# A minibinder against an exposed strand of a DUF551 protein

A tyrosine stood out from a β-strand at the centre of this site, surrounded by side chains from a 94-residue minibinder. The target was a DUF551 domain-containing protein from the Acinetobacter calcoaceticus/baumannii complex. All structures were modelled, and all binding outcomes were predicted from those models rather than measured.

Target sequence: MSWIKDKAQLPERNSMVAVAIQIDEESVDYHVAYFDVCNEGKDEFVLAQVGEIYTPEQIAAWQPLTKI

Starting binder: HSRRKKVFLTVEMESEVDIEFMQIILKVVKDFKKKVVKKLGRVSPDEVGLDLYIRRIKGNTVTITLALEVPEDIDVDKEELAREFFERLKKALQ

A model of the two together, with the target as the first chain:
């Protein structure tokens, strides 16, 4: 499985994903997020634990997650 | 009345961060939270917060940090908790 970096590829709406956020040239943060969390057609990643919102242009990559 | 404190448990390892790694870490953290609640004894699950931070630095050096939030009057042996968390991670990643 590889990270999806293509900004035109979007997750299933209201799905749980892993996201990679580029912090600087050397550092990447990884989070759990929900895409379009209310299924309203908004292209937004909402970080699960802190509620910060990112657009597809603001993340480095994502991958689908299976609920545990 | 209800004061809280944060205890940070940090582990560093060399690993690629792929979907399998993420899934394993999430499962370990979920199970570890349950153990912490039981080990502390005098807290309910609602009184214990646990935030997960995963940062990859330069290549494959990965830092995993748990920010454990508990009532201020609860004693926490964070060296013991960090050791247990690390051992659980290593076992799950084998």
């Amino acid at each position: 499985m590889s990270w999806i970096k293509d900004k035109a590829q979007l997750p299933e709406r209201n799905s749980m994903v892993a996201v990679a956020i580029q912090i600087d040239e050397e550092s990447v943060d990884y989070h759990v997020a929900y895409f379009d969390v209310c299924n309203e057609g908004k292209d937004e990643f909402v970080l699960a634990q802190v509620g910060e919102i990112y657009t597809p242009e603001q993340i480095a990559a994502w991958q689908p997650l299976t609920k545990i | 009345h209800s004061r809280r404190k944060k205890v940070f448990l940090t582990v560093e390892m060399e690993s690629e961060v792929d979907i399998e790694f993420m899934q394993i870490i999430l499962k370990v953290v979920k199970d570890f939270k349950k153990k912490v609640v039981k080990k502390l004894g005098r807290v309910s699950p609602d009184e214990v917060g646990l935030d997960l931070y995963i940062r990859r630095i330069k290549g494959n050096t990965v830092t995993i940090t748990l920010a454990l939030e508990v009532p201020e009057d609860i004693d926490v042996d964070k060296e013991e908790l960090a050791r247990e968390f690390f051992e659980r991670l290593k076992k799950a990643l084998q």

That tyrosine was the target's Y30, and binder V17, M22, I54 and R56 packed against it. The binder's second strand paired with the target backbone from E26 to Y30, while its first helix reached across target V32, L65 and I68. Each candidate was made from the reference, the best design so far, and compared with it. Mutations always refer to the binder.

## K30E and L52I

Were the binder to take on K30E and L52I, the predicted result would be a loss of binding. On the helix, glutamate gave up the lysine's hydrogen bond to the backbone of target I68. On the strand, isoleucine kept the backbone bond to target Q49, making K30E the likelier cause.

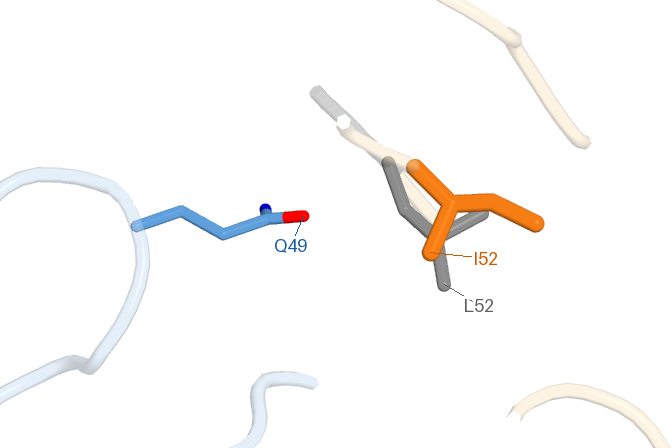
L52I beside target Q49, with the old side chain gray, the new one orange and target residues blue. Throughout, dashed lines are the polar contacts of just the one model drawn; the text goes by what most predictions agree on, which may be fewer bonds.

## L26W, K27D and R56E

L26W, K27D and R56E produced much weaker predicted binding. The helix tryptophan added target M16 to its packing on V32, aspartate lost a marginal touch on target I68, and glutamate kept the arginine's contacts. These shifts hardly explained the drop, though added negative charge may have suited this acidic target poorly.

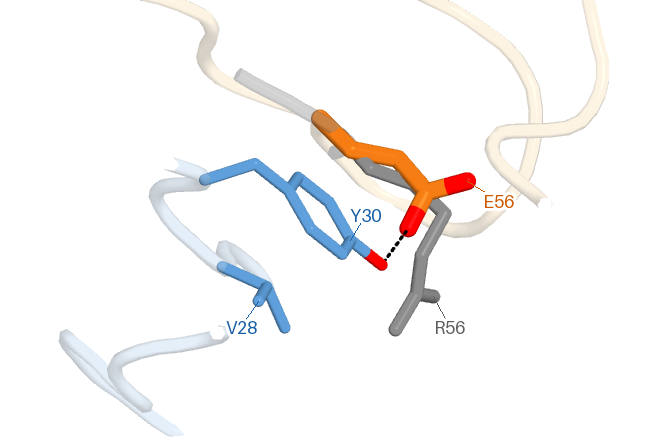
R56E with target V28 and Y30.

## K30R, R55Y and R56M

For K30R, R55Y and R56M, the prediction was greatly weakened binding. The candidate could not be placed reliably. Binder R55 had formed a salt bridge with target D29, and R56 a hydrogen bond with target Y30; neither new side chain was suited to the job it inherited.

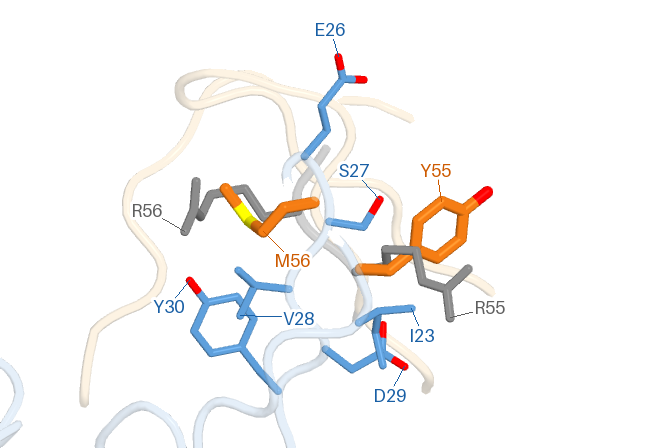
R55Y and R56M, overlaid on the earlier pose, with target D29 and Y30.

## M22V and R56Q

Carrying M22V and R56Q, the binder underperformed the reference in predicted binding. Glutamine preserved the arginine's contacts, but the short valine lost methionine's packing on target Y30 and only grazed A18. Binder I19 also lost its backbone bond to target Q63, suggesting a less snugly seated helix.

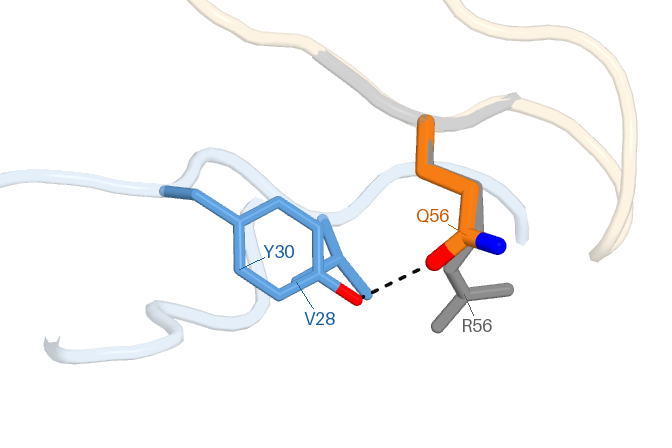
R56Q with target V28 and Y30.

## E20R, M22V and L26T

With E20R, M22V and L26T, the modelled association was favored over the reference, and this candidate replaced it. Arginine packed on target I68, where glutamate had made no lasting contact. Valine now reached target Y30, and threonine kept the contact with V32.

Binder I19 gained packing on target A18, and Q23 gained contacts with T66 and I68, although hydrogen bonds to target W3, Q63 and I68 disappeared. Perhaps two smaller side chains together let the helix settle differently, but no mutation was isolated.

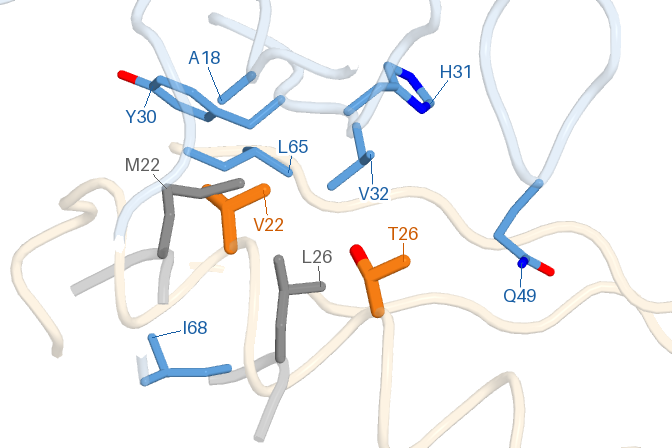
M22V and L26T among target A18, Y30 and V32.

## R20A, T26E and R56E

With R20A, T26E and R56E, the complex seemed far more loosely bound in the prediction, and its arrangement was uncertain. Alanine removed the long side chain that had reached target I68, while glutamate put a charge where threonine had met the hydrophobic target V32.

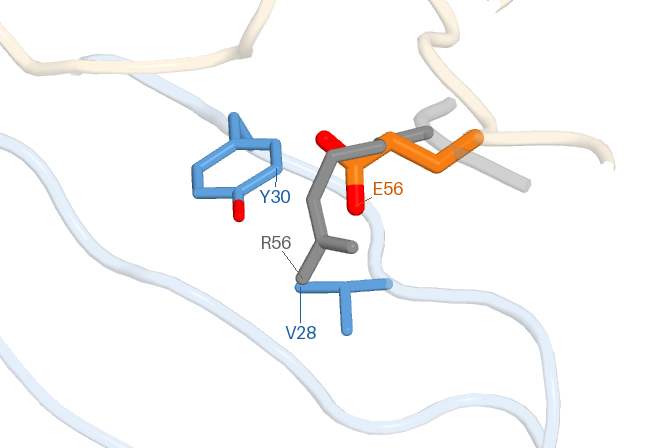
R56E, overlaid on the earlier pose, with target V28 and Y30.

## V17D, I24V and I54R

Introducing V17D, I24V and I54R led to a large predicted loss of binding, without a dependable pose. Binder I24 had been peripheral, but V17 and I54 had both packed on target Y30. Charged replacements probably made poor partners for its ring.

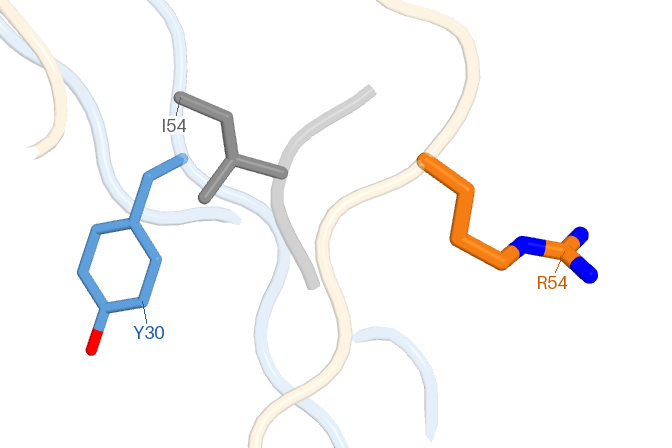
I54R, overlaid on the earlier pose, with target Y30.

## K30T and R55W

What K30T and R55W produced was far weaker computed binding, in a different pose. Tryptophan lay against target A18 and Y30, abandoning arginine's salt bridge to D29. Threonine packed on target I68, whereas lysine had brushed Q49. The new contacts evidently did not compensate for the old arrangement.

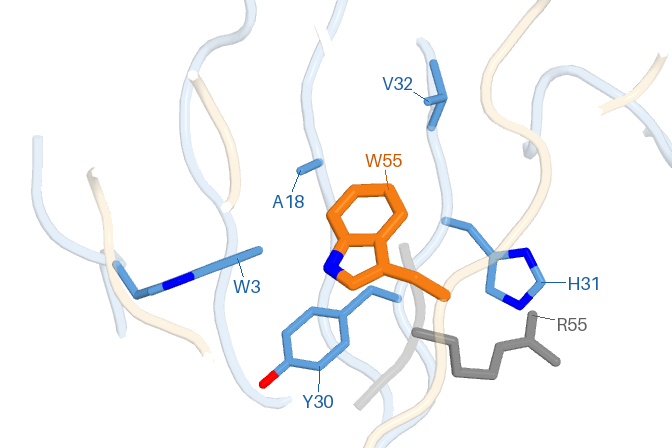
R55W near target A18 and Y30, with the old binder laid onto the new pose.

## V29S, R56Q and E69D

The call for V29S, R56Q and E69D was improved predicted binding, and all three were carried forward. Serine's hydroxyl allowed a hydrogen bond to target Q49, which valine had only skimmed. Glutamine kept the bonds to target V28 and Y30 and restored packing on the ring. Position 69, on the third strand, stayed clear of the target. Either new contact could have contributed.

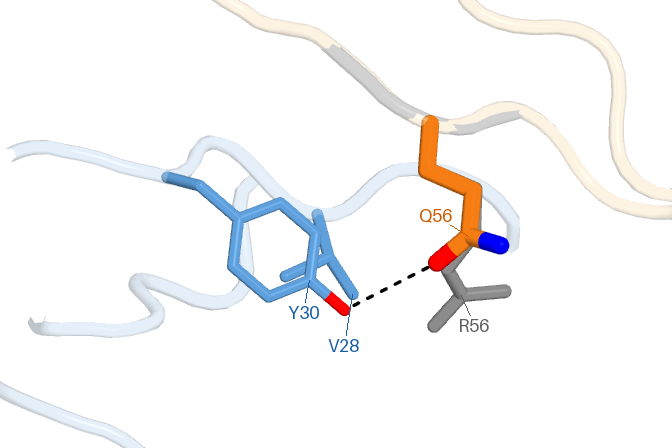
R56Q against target V28 and Y30.

## I24Y, I54K and I57H

The binder carrying I24Y, I54K and I57H fell far below the reference in predicted binding and found no convincing placement. Positions 24 and 57 had scarcely met the target, so suspicion fell on I54K, which again put a charge where isoleucine had covered target Y30.

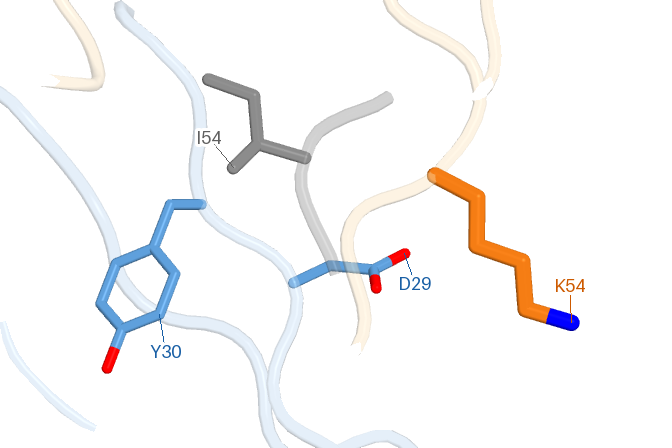
I54K, overlaid on the earlier pose, with target D29 and Y30.

## Q23N, S29R and K58L

For the binder with Q23N, S29R and K58L, predicted association was strongly disfavored, and the pose was unresolved. Asparagine may have been too short to repeat glutamine's bonds to target T66 and packing on L65 and I68. Bulky arginine replaced the serine bonded to target Q49, and leucine put a hydrophobic group beside target E26.

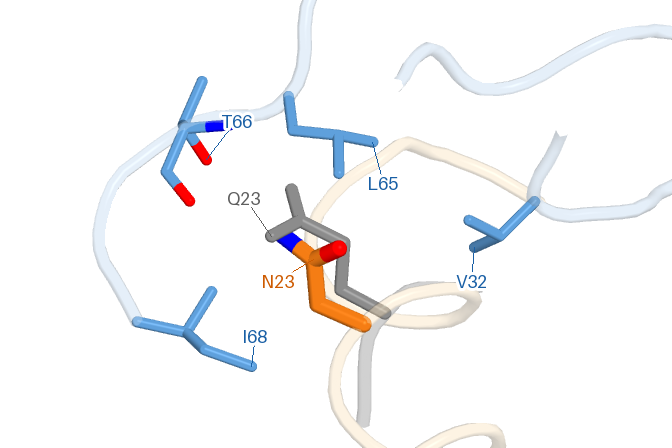
Q23N, overlaid on the earlier pose, with target L65, T66 and I68.

## R20N, L50Y and Y53A

With R20N, L50Y and Y53A, the modelled complex seemed much looser, with no trustworthy geometry. Binder R20 and L50 had made only glancing contacts in this reference. Y53 had packed on target H31 and V50, so removing its ring was the most plausible cost.

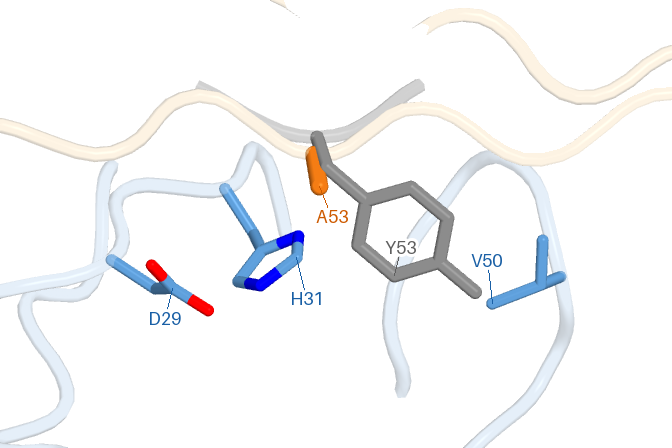
Y53A with target D29, H31 and V50.

## D51G, R55Y and Q56N

Were the binder given D51G, R55Y and Q56N, predicted binding would fall sharply. No reliable pose emerged. Glycine removed a side chain that had packed on target V50, tyrosine could not supply the salt bridge to D29, and asparagine shortened the reach toward Y30.

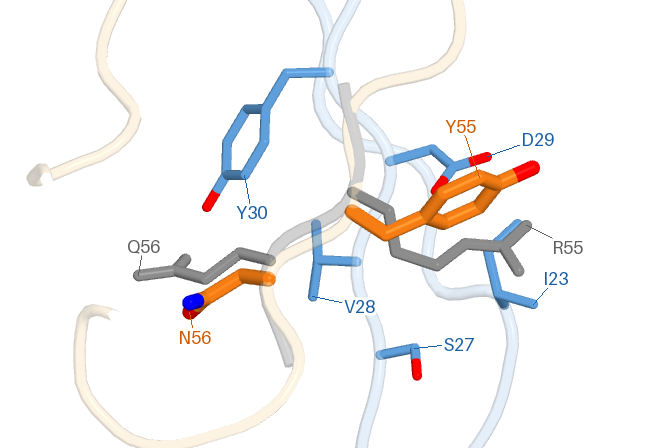
R55Y and Q56N, overlaid on the earlier pose, with target D29 and Y30.

## Y53F and R55L

Y53F and R55L yielded much weaker predicted binding and an indeterminate pose. Phenylalanine retained the ring that had met target H31 and V50, losing only a hydroxyl. Leucine was the more drastic change, offering no charge to target D29.

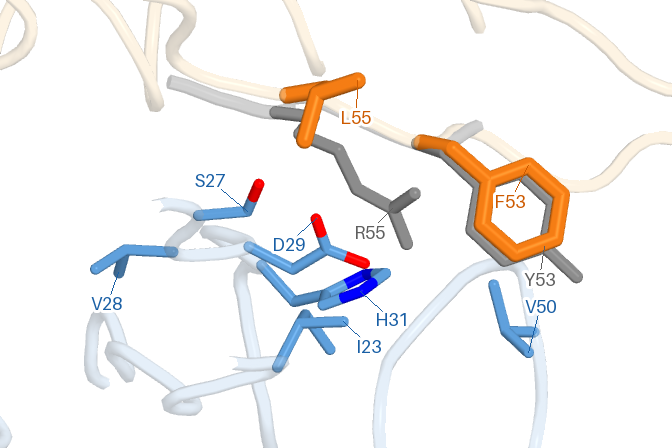
R55L and Y53F, overlaid on the earlier pose, with target D29, H31 and V50.

## R55M, Q56L and I57K

For R55M, Q56L and I57K, the computed verdict was severely weakened binding. Methionine kept packing on target S27 but lost I23 and D29, salt bridge included. Leucine retained the backbone pairing and ring packing but lost the hydrogen bond to target Y30. Position 57 remained marginal. Packing apparently could not substitute for the polar contacts.

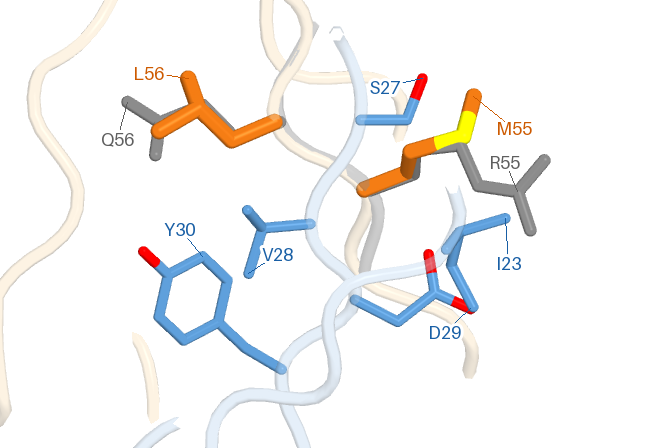
Q56L and R55M along target S27, D29 and Y30.

## V17W and I54V

Carrying V17W and I54V, the binder greatly underperformed the reference in predicted binding. Tryptophan still packed on target Y30 from the loop. Valine kept the backbone bond to that residue but, one carbon shorter, lost the packing. Binder V22 gained target H31 while I19 lost L65, so the helix may also have shifted.

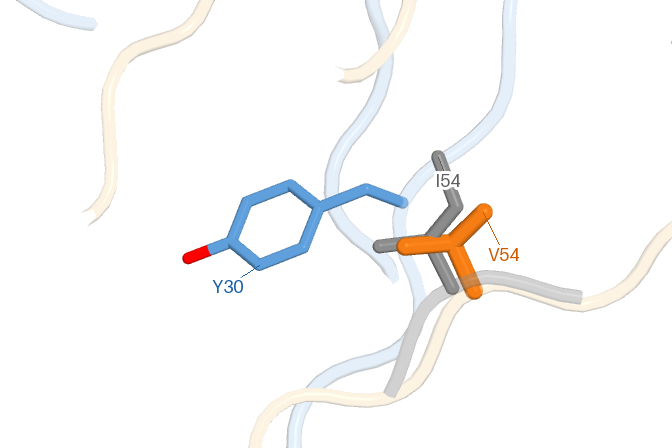
I54V beside target Y30.

## D51G and K58N

With D51G and K58N, predicted association was favored over the reference, and both were kept. Asparagine preserved lysine's backbone bond and packing with target E26. Glycine largely gave up packing on target V50, but its neighbours gained hydrogen bonds: binder L50 and L52 through their backbones to target Q49 and H31, and Y53 to target E52.

Glycine's flexibility may have let the strand settle. If so, the earlier D51G candidate probably suffered from its mutations at 55 and 56.

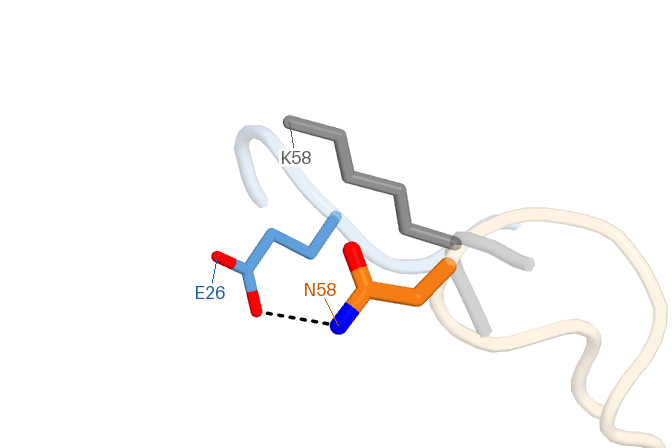
K58N beside target E26.

## What this target wants from a binder

That last candidate was the best overall, with a confidently modelled interface and far better predicted binding than the start. It carried E20R, M22V, L26T, V29S, D51G, R56Q, K58N and E69D.

Final binder: HSRRKKVFLTVEMESEVDIRFVQIITKVSKDFKKKVVKKLGRVSPDEVGLGLYIRQINGNTVTITLALDVPEDIDVDKEELAREFFERLKKALQ

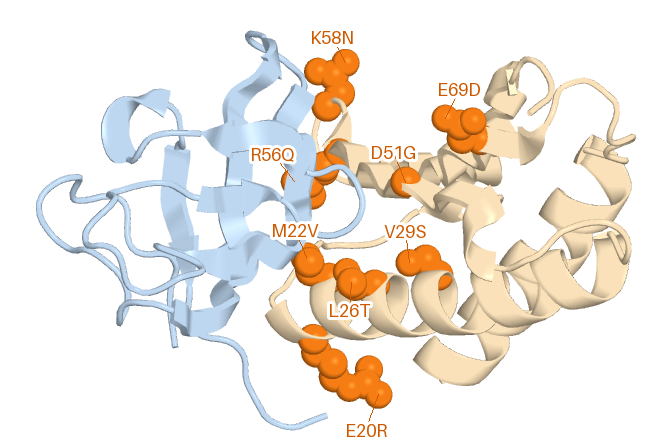
The final complex, target pale blue and binder pale orange, with side chains changed from the start as orange spheres.

The predictions favored a binder strand paired with the target backbone from E26 to H31. Along it, they preferred tyrosine at 53 over target H31 and V50, isoleucine at 54 on Y30, arginine at 55 for D29, and glutamine or arginine at 56 to hydrogen-bond with Y30.

Elsewhere on the binder, they favored compact V17, V22 and T26 against target Y30 and V32, I19 and Q23 against the loop around target L65, and serine at 29 for target Q49. Glycine at 51 accompanied extra hydrogen bonds.

Every candidate that replaced binder R55 or I54, or put glutamate at 56, did far worse in the predictions, so those are the clearest changes to avoid. Because mutations always came in groups, each single-position preference remains an inference.